User: The target is a DUF5675 domain-containing protein from Bacteroidota.

Target sequence: MQIKVVRSVYTPTSTLGKMFINNSFFAYTLEDTDRNLKGDCQKKQKSKTAIDSGNYQVVLNFSNNFKKYLPLLLNVPCFEGIRIHGGNTCEDSLGCILIGEHSNMQDKIWNCASKVNSLVALLKSVEKKEKIWIEIAKDTAAVA

Starting antibody Fv, numbered sequentially along each chain: VH: EVQLVESGGGLIQPGGSLRLSCAASGFTFSKYNMSWVRQAPGKGLEWVSVIERKGDTYYADSVKGRFTISRDNSKNTLYLQMSSLRAEDTAVYYCARSFDNPITYWGQGTMVTVSS VL: DIQMTQSPFTLSASVGDRVTITCRASQSLSYDLNWYQQKPGKAPKLLIYATENLHSGVPSRFSGSESGTDFTLTISSLQPEDFATYYCQQDRSTVLTFGQGTKVEIK

Computed backbone of the complex, before any changes:
């Protein structure tokens, strides 16, 4: 299974994008500011930095804060505990990827719980059969 | 840097009460879950309790009804109120921090000895 | 509660040896297992979280894996600073449990 996040709308505090699963649109995404770390952790600003573009394996494990299984990204440079989840609860978990069904196409997303539940159900259906990968990509035409 | 400093340990008789404190610094205390983990002399680690950032509390069965975890975010301090103490409560008590999971930082511990 | 059975209880090894420590859970954990190192008189330190992810600053000679309900910590080439006690710990639920520990000693 291949998940792709395409980052497209950048503000001083946030990065909005779209999540595709097997090339089909799935959800809007919201992250902290993309600072183009390229593995240089000295460029990271605590609580305000998105993860590097790249490919990461995704697993499902238990989150104590949410009391449920959530996606976890493995081996993310400069970050630990990066998840895909809903809402605005990512204040101290720098680089988490928020997903939602609707967006203002700038800096906000909505109906996140339903979308997270749909993603988790989809990942559960394949997790014992194949590895799950997420690609984080930048849409270079979007910053204007 | 993250620092967790426990205090309040000591010698107490069975049935007694004691309050442990953990002073936290180097991070935004209110955004983290805080735990107590204990280790009896020469034994392994045993989780005791957690207080989540939103205030929910959970306890190991061995301490339910006798121990109360609490926090004061204005003082960056974690507490463990222990009552009806027993000999098996004798241990080093560690203050521990987690964002979600796992526990990532531990204090140096404070020794509690319960003996007659 | 989820029971964690750690083995061996004690392990004697020499510098340079490959060391393997096993932890068995009473139920499936699915990436909900952590490893801690503790030296005498010191607090534990996180080594590995989510079964296989190295904590920041942990040397790459440490690795973790899972197979069913069995979890393994491996030290590929034991160093003098690795003589310590190692604990597995599950966080599949809010109630946490540790294995009883494995002491790695100088042969």
């Amino acid at each position: 299974m291949q998940i792709k996040v395409v980052r497209s709308v950048y503000t001083p505090t946030s990065t909005l994008g779209k999540m595709f699963i097997n090339n089909s649109f799935f959800a809007y995404t919201l992250e902290d500011t993309d600072r183009n770390l390229k593995g240089d952790c000295q460029k990271k600003q605590k609580s305000k930095t998105a993860i590097d573009s790249g490919n990461y394996q995704v697993v499902l494990n238990f989150s104590n804060n949410f009391k449920k299984y959530l996606p976890l990204l493995l081996n993310v440079p400069c970050f630990e505990g990066i998840r895909i989840h809903g809402g605005n609860t990512c204040e101290d978990s720098l680089g988490c990827i928020l997903i939602g069904e609707h967006s203002n196409m700038q800096d906000k997303i909505w109906n996140c719980a339903s979308k997270v539940n749909s993603l988790v159900a989809l990942l559960k259906s394949v997790e014992k059969k194949e590895k799950i990968w997420i690609e984080i990509a930048k849409d270079t035409a979007a910053v204007a | 840097e993250v620092q967790l400093v426990e205090s309040g340990g000591g010698l107490i008789q069975p049935g007694g009460s004691l309050r442990l404190s953990c002073a936290a610094s180097g991070f935004t205390f209110s955004k983290y879950n805080m735990s107590w983990v204990r280790q009896a002399p020469g034994k392994g680690l045993e989780w005791v309790s957690v207080i989540e950032r939103k205030g929910d509390t959970y306890y190991a069965d061995s301490v339910k009804g006798r121990f109360t975890i609490s926090r004061d975010n204005s003082k960056n301090t974690l507490y463990l109120q222990m009552s009806s103490l027993r000999a098996e409560d004798t241990a080093v008590y560690y203050c521990a921090r987690s964002f979600d999971n796992p526990i990532t930082y531990w204090g140096q511990g404070t020794m509690v000895t319960v003996s007659s | 509660d989820i029971q964690m059975t750690q083995s061996p209880f004690t392990l004697s090894a020499s510098v340079g040896d490959r060391v393997t420590i096993t932890c068995r859970a009473s139920q499936s954990l699915s990436y909900d297992l952590n490893w801690y190192q503790q030296k005498p008189g010191k607090a534990p330190k996180l080594l590995i979280y989510a079964t296989e992810n190295l904590h920041s600053g942990v040397p790459s000679r440490f690795s973790g894996s899972e197979s069913g309900t069995d979890f393994t910590l491996t030290i590929s080439s034991l160093q003098p600073e690795d003589f310590a006690t190692y604990y597995c710990q599950q966080d599949r639920s809010t109630v946490l449990t540790f294995g009883q520990g494995t002491k790695v000693e100088i042969k």

The structures and binding effects here, however plausible, are computed rather than measured.

The first trial changes light-chain aspartate 32 to asparagine. In CDR-L1, Asp32 rests against target Asn61 and Phe62, hydrogen bonding to Asn61 and the Phe62 backbone. Does this strengthen predicted binding?

Model: Yes, modelled binding strengthens, and this variant becomes the parent sequence. Asn32 keeps the packing and the backbone bond but loses the bond to Asn61. Elsewhere, heavy-chain Arg53 gains a bond to target Asn65, while some contacts with target Lys67 lapse. A neutral amide is probably easier to bury here than a charged carboxylate.

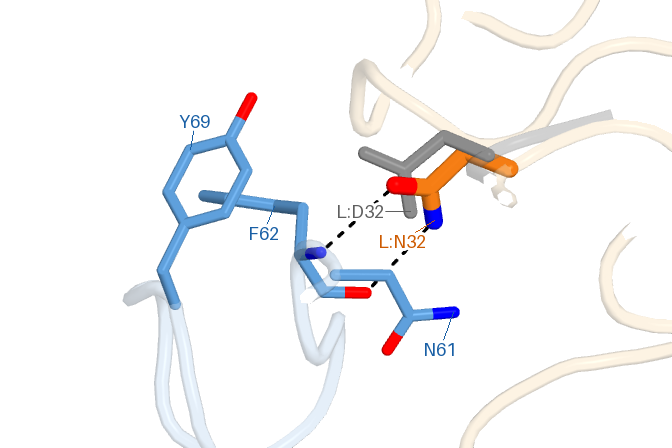
Light-chain aspartate 32 to asparagine beside target Asn61, Phe62 and Tyr69, with the old side chain gray, the new one orange and target residues blue. Throughout, dashed lines are the polar contacts of just the one model drawn; the text goes by what most predictions agree on, which may be fewer bonds.

User: Heavy-chain Asn101, in CDR-H3, touches target Asn64 and hydrogen bonds to the backbone of Phe62 and Asn64. Which direction does predicted affinity move with asparagine 101 to aspartate?

Model: Downward, so the parent sequence stays. Asp101 loses those bonds and lies near target Glu80, and several neighbouring bonds to target Asn64 and Asn65 disappear. Aspartate cannot donate hydrogen bonds as the amide does, and the like charges probably repel.

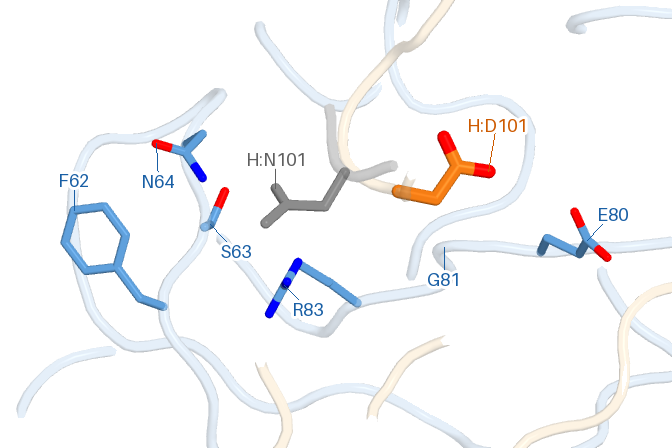
Heavy-chain asparagine 101 to aspartate, with target Phe62, Asn64 and Glu80 among the residues shown.

User: Heavy-chain Arg53, in CDR-H2, hydrogen bonds to target Asn65. Would arginine 53 to tyrosine be worth keeping?

Model: Not especially; predicted binding barely changes, and Arg53 remains. The tyrosine lies against Asn65 instead of bonding to it, which suggests either kind of contact serves.

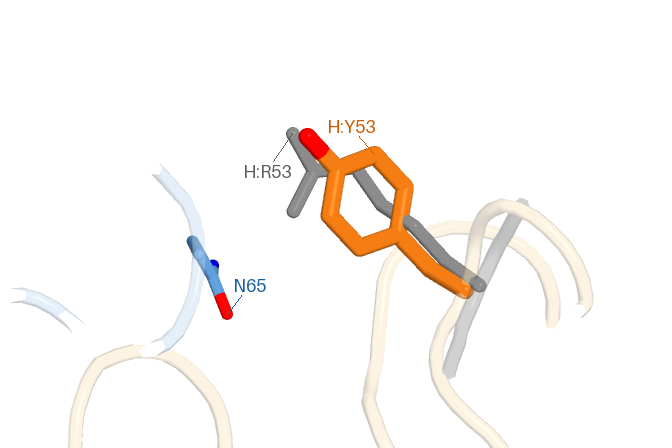
Heavy-chain arginine 53 to tyrosine next to target Asn65.

User: Light-chain Asn32 sits against target Asn61 and Phe62 and bonds to the Phe62 backbone. Does changing asparagine 32 to leucine outperform the parent sequence?

Model: No, it is predicted to underperform by a wide margin and is dropped. The complex cannot be modelled reliably, so its contacts are unknown. Leucine is close in size but nonpolar, and would presumably leave that backbone group without a partner.

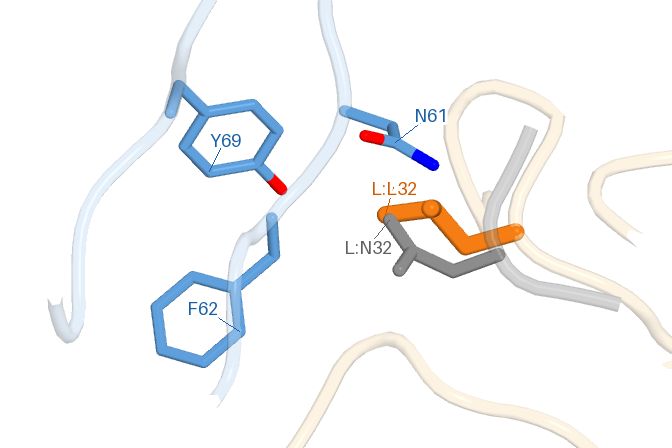
Light-chain asparagine 32 to leucine, overlaid on the parent pose near target Asn61, Phe62 and Tyr69.

User: Heavy-chain Asp100, in CDR-H3, nestles against target Ser63 and Asn65. It hydrogen bonds to Ser63 and the backbone of Asn64 and Asn65, and forms a salt bridge with Arg83. Verdict on aspartate 100 to lysine?

Model: Strongly detrimental in the prediction, so Asp100 stays. No trustworthy binding arrangement emerges. Lysine would likely bring a positive charge up to Arg83, and its side chain cannot accept hydrogen bonds as the carboxylate does.

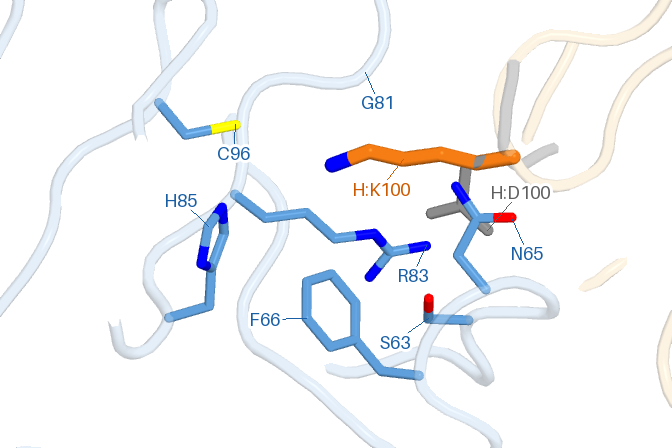
Heavy-chain aspartate 100 to lysine, superimposed on the parent pose near target Ser63, Asn65 and Arg83.

User: At the same position, with its bonds to target residues 63 to 65 and Arg83, would heavy-chain aspartate 100 to threonine outcompete the parent sequence?

Model: No, it is expected to lose, though less heavily than lysine, and is set aside. Thr100 touches Asn65 and Arg83 and hydrogen bonds to the latter, but the salt bridge and the bonds to residues 63 to 65 vanish. Heavy-chain Asn33, Arg53 and Phe99 also lose their bonds to Asn65. New packing on target Leu94 and Cys96 apparently cannot replace a network organised around the carboxylate.

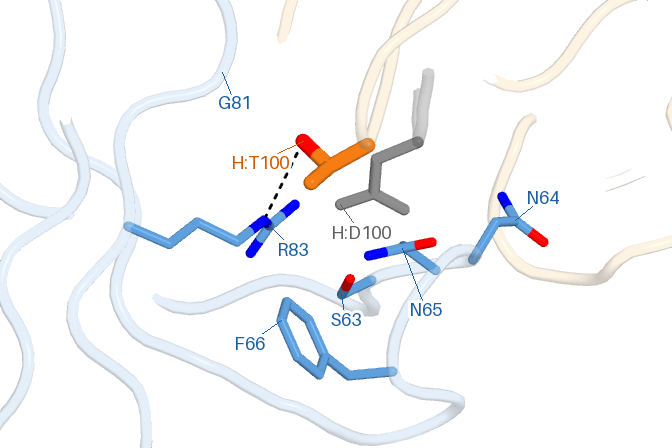
Heavy-chain aspartate 100 to threonine, with target Ser63, Asn64, Asn65 and Arg83 nearby.

User: Back to light-chain Asn32, against target Asn61 and Phe62. Does asparagine 32 to tyrosine strengthen binding?

Model: No, predicted binding gets much weaker, and Asn32 is retained. As with leucine, the model finds no dependable placement. The ring is probably too bulky, with its hydroxyl too far out to replace the backbone bond. The residues tried here point to a need for something small and polar.

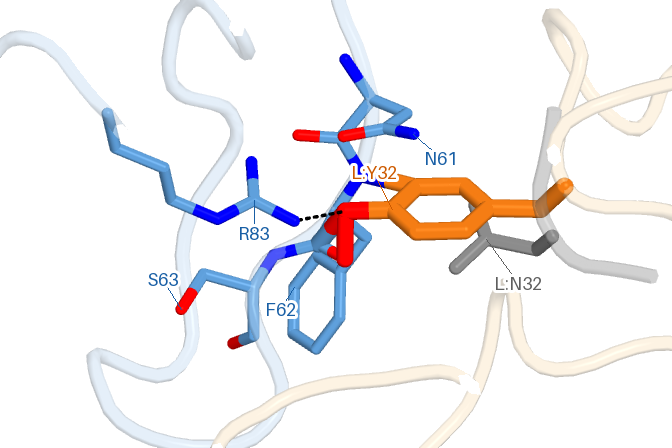
Light-chain asparagine 32 to tyrosine near target Asn61, Phe62, Ser63 and Arg83.

User: Light-chain Tyr49, in the framework, leans on target Glu80 and hydrogen bonds to the Gly81 backbone. Which way does affinity move with tyrosine 49 to phenylalanine?

Model: Nowhere; computed affinity stays put, and so does Tyr49. Phenylalanine keeps the Glu80 contact and gives up the bond, so the hydroxyl seems to add little.

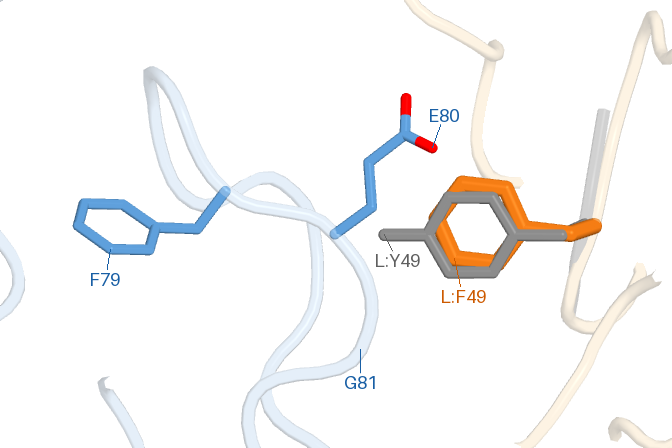
Light-chain tyrosine 49 to phenylalanine beside target Phe79, Glu80 and Gly81.

User: Heavy-chain Phe27, in CDR-H1, has no consistent contact with the target. Is phenylalanine 27 to tyrosine worth adopting?

Model: Not especially; modelled binding hardly shifts, and the parent sequence stands. Heavy-chain Asn101 picks up a bond to target Asn64, but Tyr27 itself finds no lasting partner, which probably explains the lack of effect.

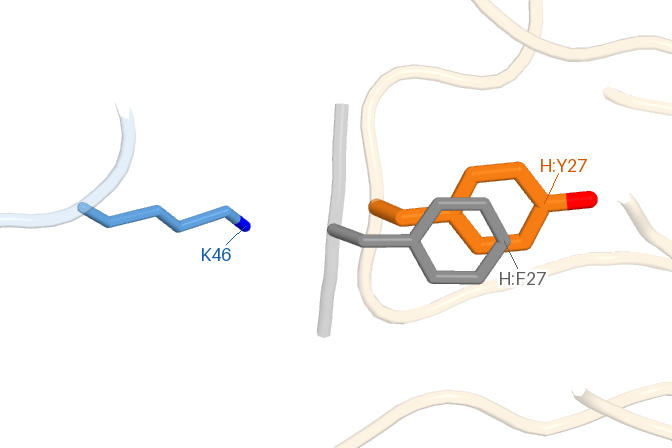
Heavy-chain phenylalanine 27 to tyrosine, shown with target Lys46.

User: Heavy-chain Asn33, also in CDR-H1, hydrogen bonds to target Asn65. Does asparagine 33 to leucine outperform the parent sequence?

Model: No, they are predicted to perform alike, so Asn33 stays. Leucine trades the bond for packing against Asn64 and Asn65. Heavy-chain Arg97 and Phe99 gain contacts with target Glu80, while Phe99 loses its backbone bond to Asn65 and light-chain Tyr49 leaves Glu80. The gains and losses may cancel.

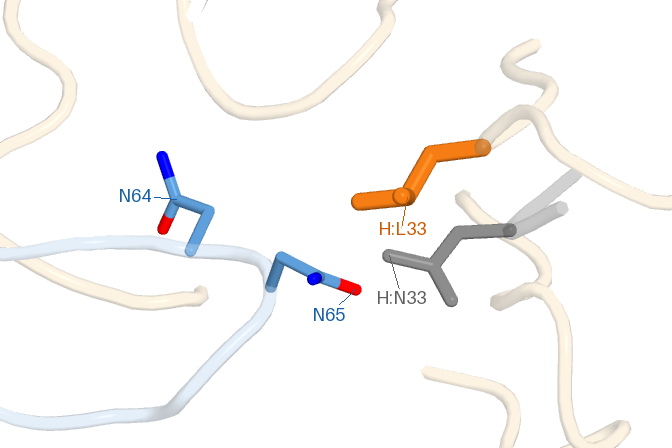
Heavy-chain asparagine 33 to leucine beside target Asn64 and Asn65.

User: Heavy-chain Phe99, in CDR-H3, lies against target Leu94 and bonds through its own backbone to Asn65. Verdict on phenylalanine 99 to tyrosine?

Model: Neutral in the prediction, and not carried forward. Tyr99 keeps both interactions, though a few contacts elsewhere fade. The ring and backbone seem to do the work, and both residues supply them.

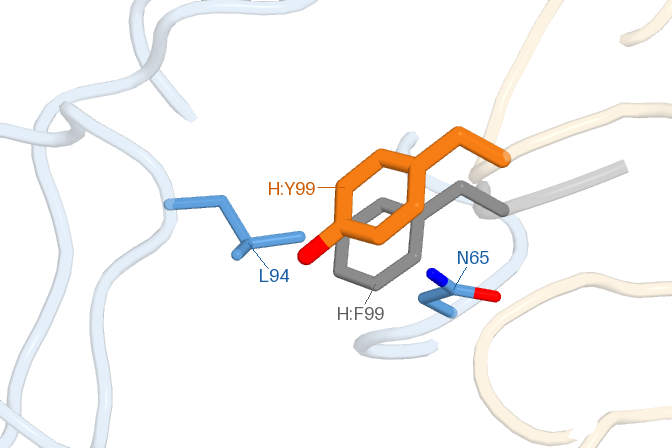
Heavy-chain phenylalanine 99 to tyrosine with target Asn65 and Leu94.

User: Light-chain Asn53, in CDR-L2, touches target Leu74 and hydrogen bonds to the Asn75 backbone. Would asparagine 53 to threonine outcompete the parent sequence?

Model: Yes, it is expected to, and it becomes the new parent sequence. Thr53 only grazes Leu74 and Asn75, so its own contacts do not explain the gain. Elsewhere, heavy-chain Arg97 forms a salt bridge with target Glu80, Phe99 meets Glu80, and Tyr58 returns to target Lys67. Heavy-chain Arg53 and light-chain Ser30 and Tyr49 lose contacts. The shorter side chain may let the antibody settle differently, but similar Glu80 contacts brought no predicted benefit with heavy-chain Leu33, so the cause is uncertain.

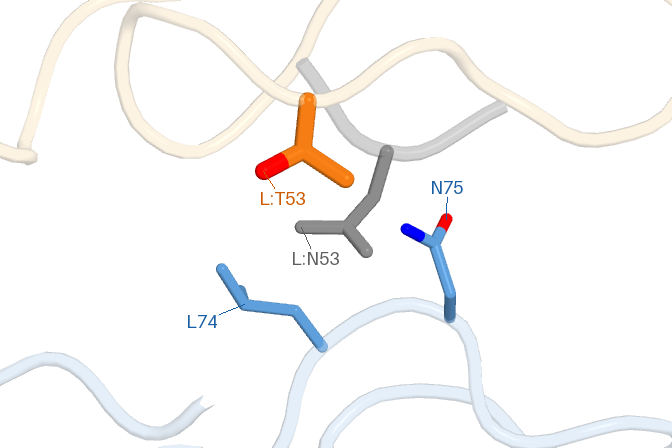
Light-chain asparagine 53 to threonine near target Leu74 and Asn75.

User: Heavy-chain Lys54, in CDR-H2, just brushes target Asn65. Does lysine 54 to tyrosine strengthen binding?

Model: No, predicted binding stays about the same, and Lys54 is kept. Tyr54 makes no persistent contact, and heavy-chain Tyr58 slips off target Lys67. The position is probably too peripheral to matter much.

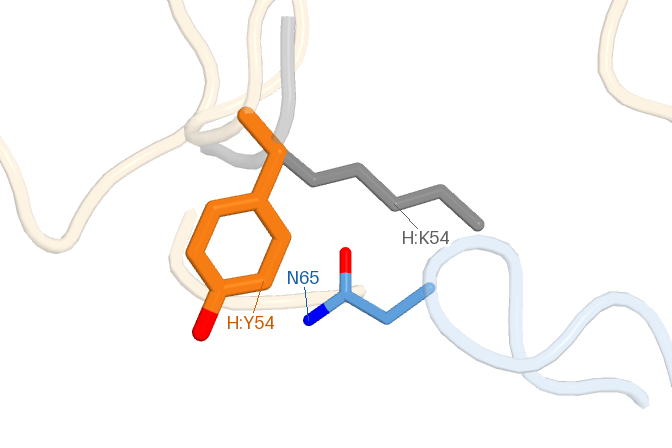
Heavy-chain lysine 54 to tyrosine, shown with target Asn65.

User: Heavy-chain Asp56, in the same loop, does not regularly touch the target. Where does affinity go with aspartate 56 to glutamate?

Model: Nowhere, according to the model, so the parent sequence holds. Glutamate carries the same charge slightly farther out and apparently still falls short of the target.

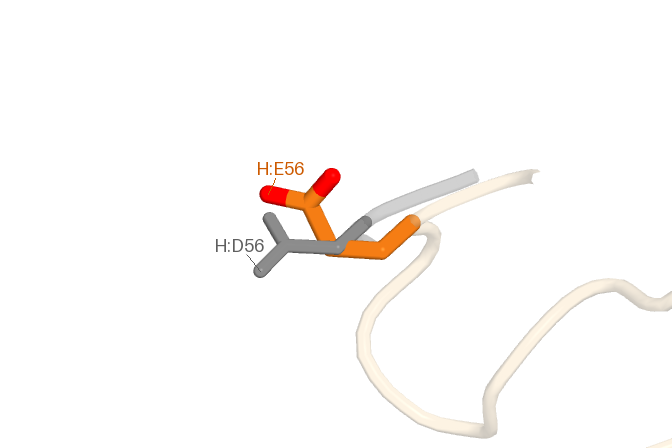
Heavy-chain aspartate 56 to glutamate, with no target residue near enough to draw.

User: Light-chain Thr94, in CDR-L3, rests against target Lys67. Would threonine 94 to tyrosine be worth keeping?

Model: Not especially; expected binding barely changes, and Thr94 remains. Tyrosine rests on the same lysine without gaining another partner, so there seems to be room for bulk but little reward.

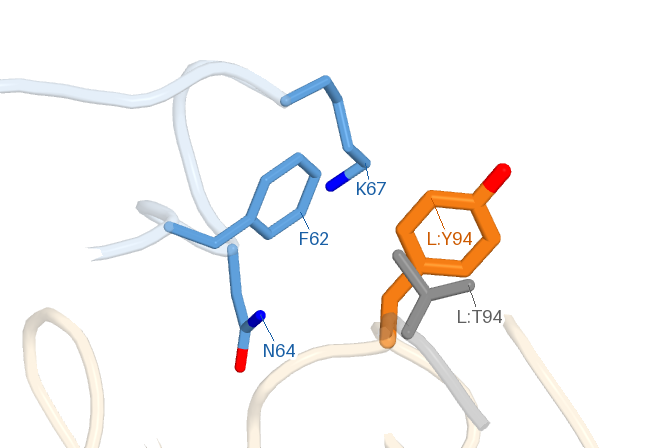
Light-chain threonine 94 to tyrosine near target Phe62, Asn64 and Lys67.

User: Which design comes out best, and what does this target want?

Model: The best design carries two light-chain changes, aspartate 32 to asparagine and asparagine 53 to threonine. It is predicted to bind far better than the start, with a confidently modelled interface.

Final sequences: VH: EVQLVESGGGLIQPGGSLRLSCAASGFTFSKYNMSWVRQAPGKGLEWVSVIERKGDTYYADSVKGRFTISRDNSKNTLYLQMSSLRAEDTAVYYCARSFDNPITYWGQGTMVTVSS VL: DIQMTQSPFTLSASVGDRVTITCRASQSLSYNLNWYQQKPGKAPKLLIYATETLHSGVPSRFSGSESGTDFTLTISSLQPEDFATYYCQQDRSTVLTFGQGTKVEIK

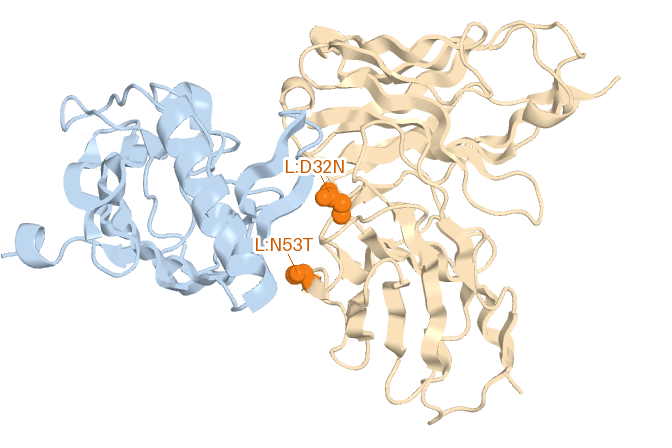
The whole final complex, with the target pale blue, the antibody pale orange and the changed side chains as orange spheres.

The predictions favor short polar side chains that hydrogen bond along target residues 61 to 65, especially to their backbone. Heavy-chain 100 does best as aspartate, which also pairs with target Arg83. Heavy-chain 101 and light-chain 32 both prefer the neutral amide of asparagine to aspartate.

Around this core, heavy-chain 99 accepts either aromatic ring tried against target Leu94, and light-chain 53 favors threonine over asparagine. The final model also pairs heavy-chain Arg97 with target Glu80, heavy-chain Glu52 with target Lys67, and light-chain Arg92 with target Tyr69, though no trial changes those residues.

The predictions argue against a positive charge or loss of the carboxylate at heavy-chain 100, an acid at heavy-chain 101 near target Glu80, and nonpolar or bulky residues at light-chain 32. Larger rings at the rim of the interface bring no predicted gain.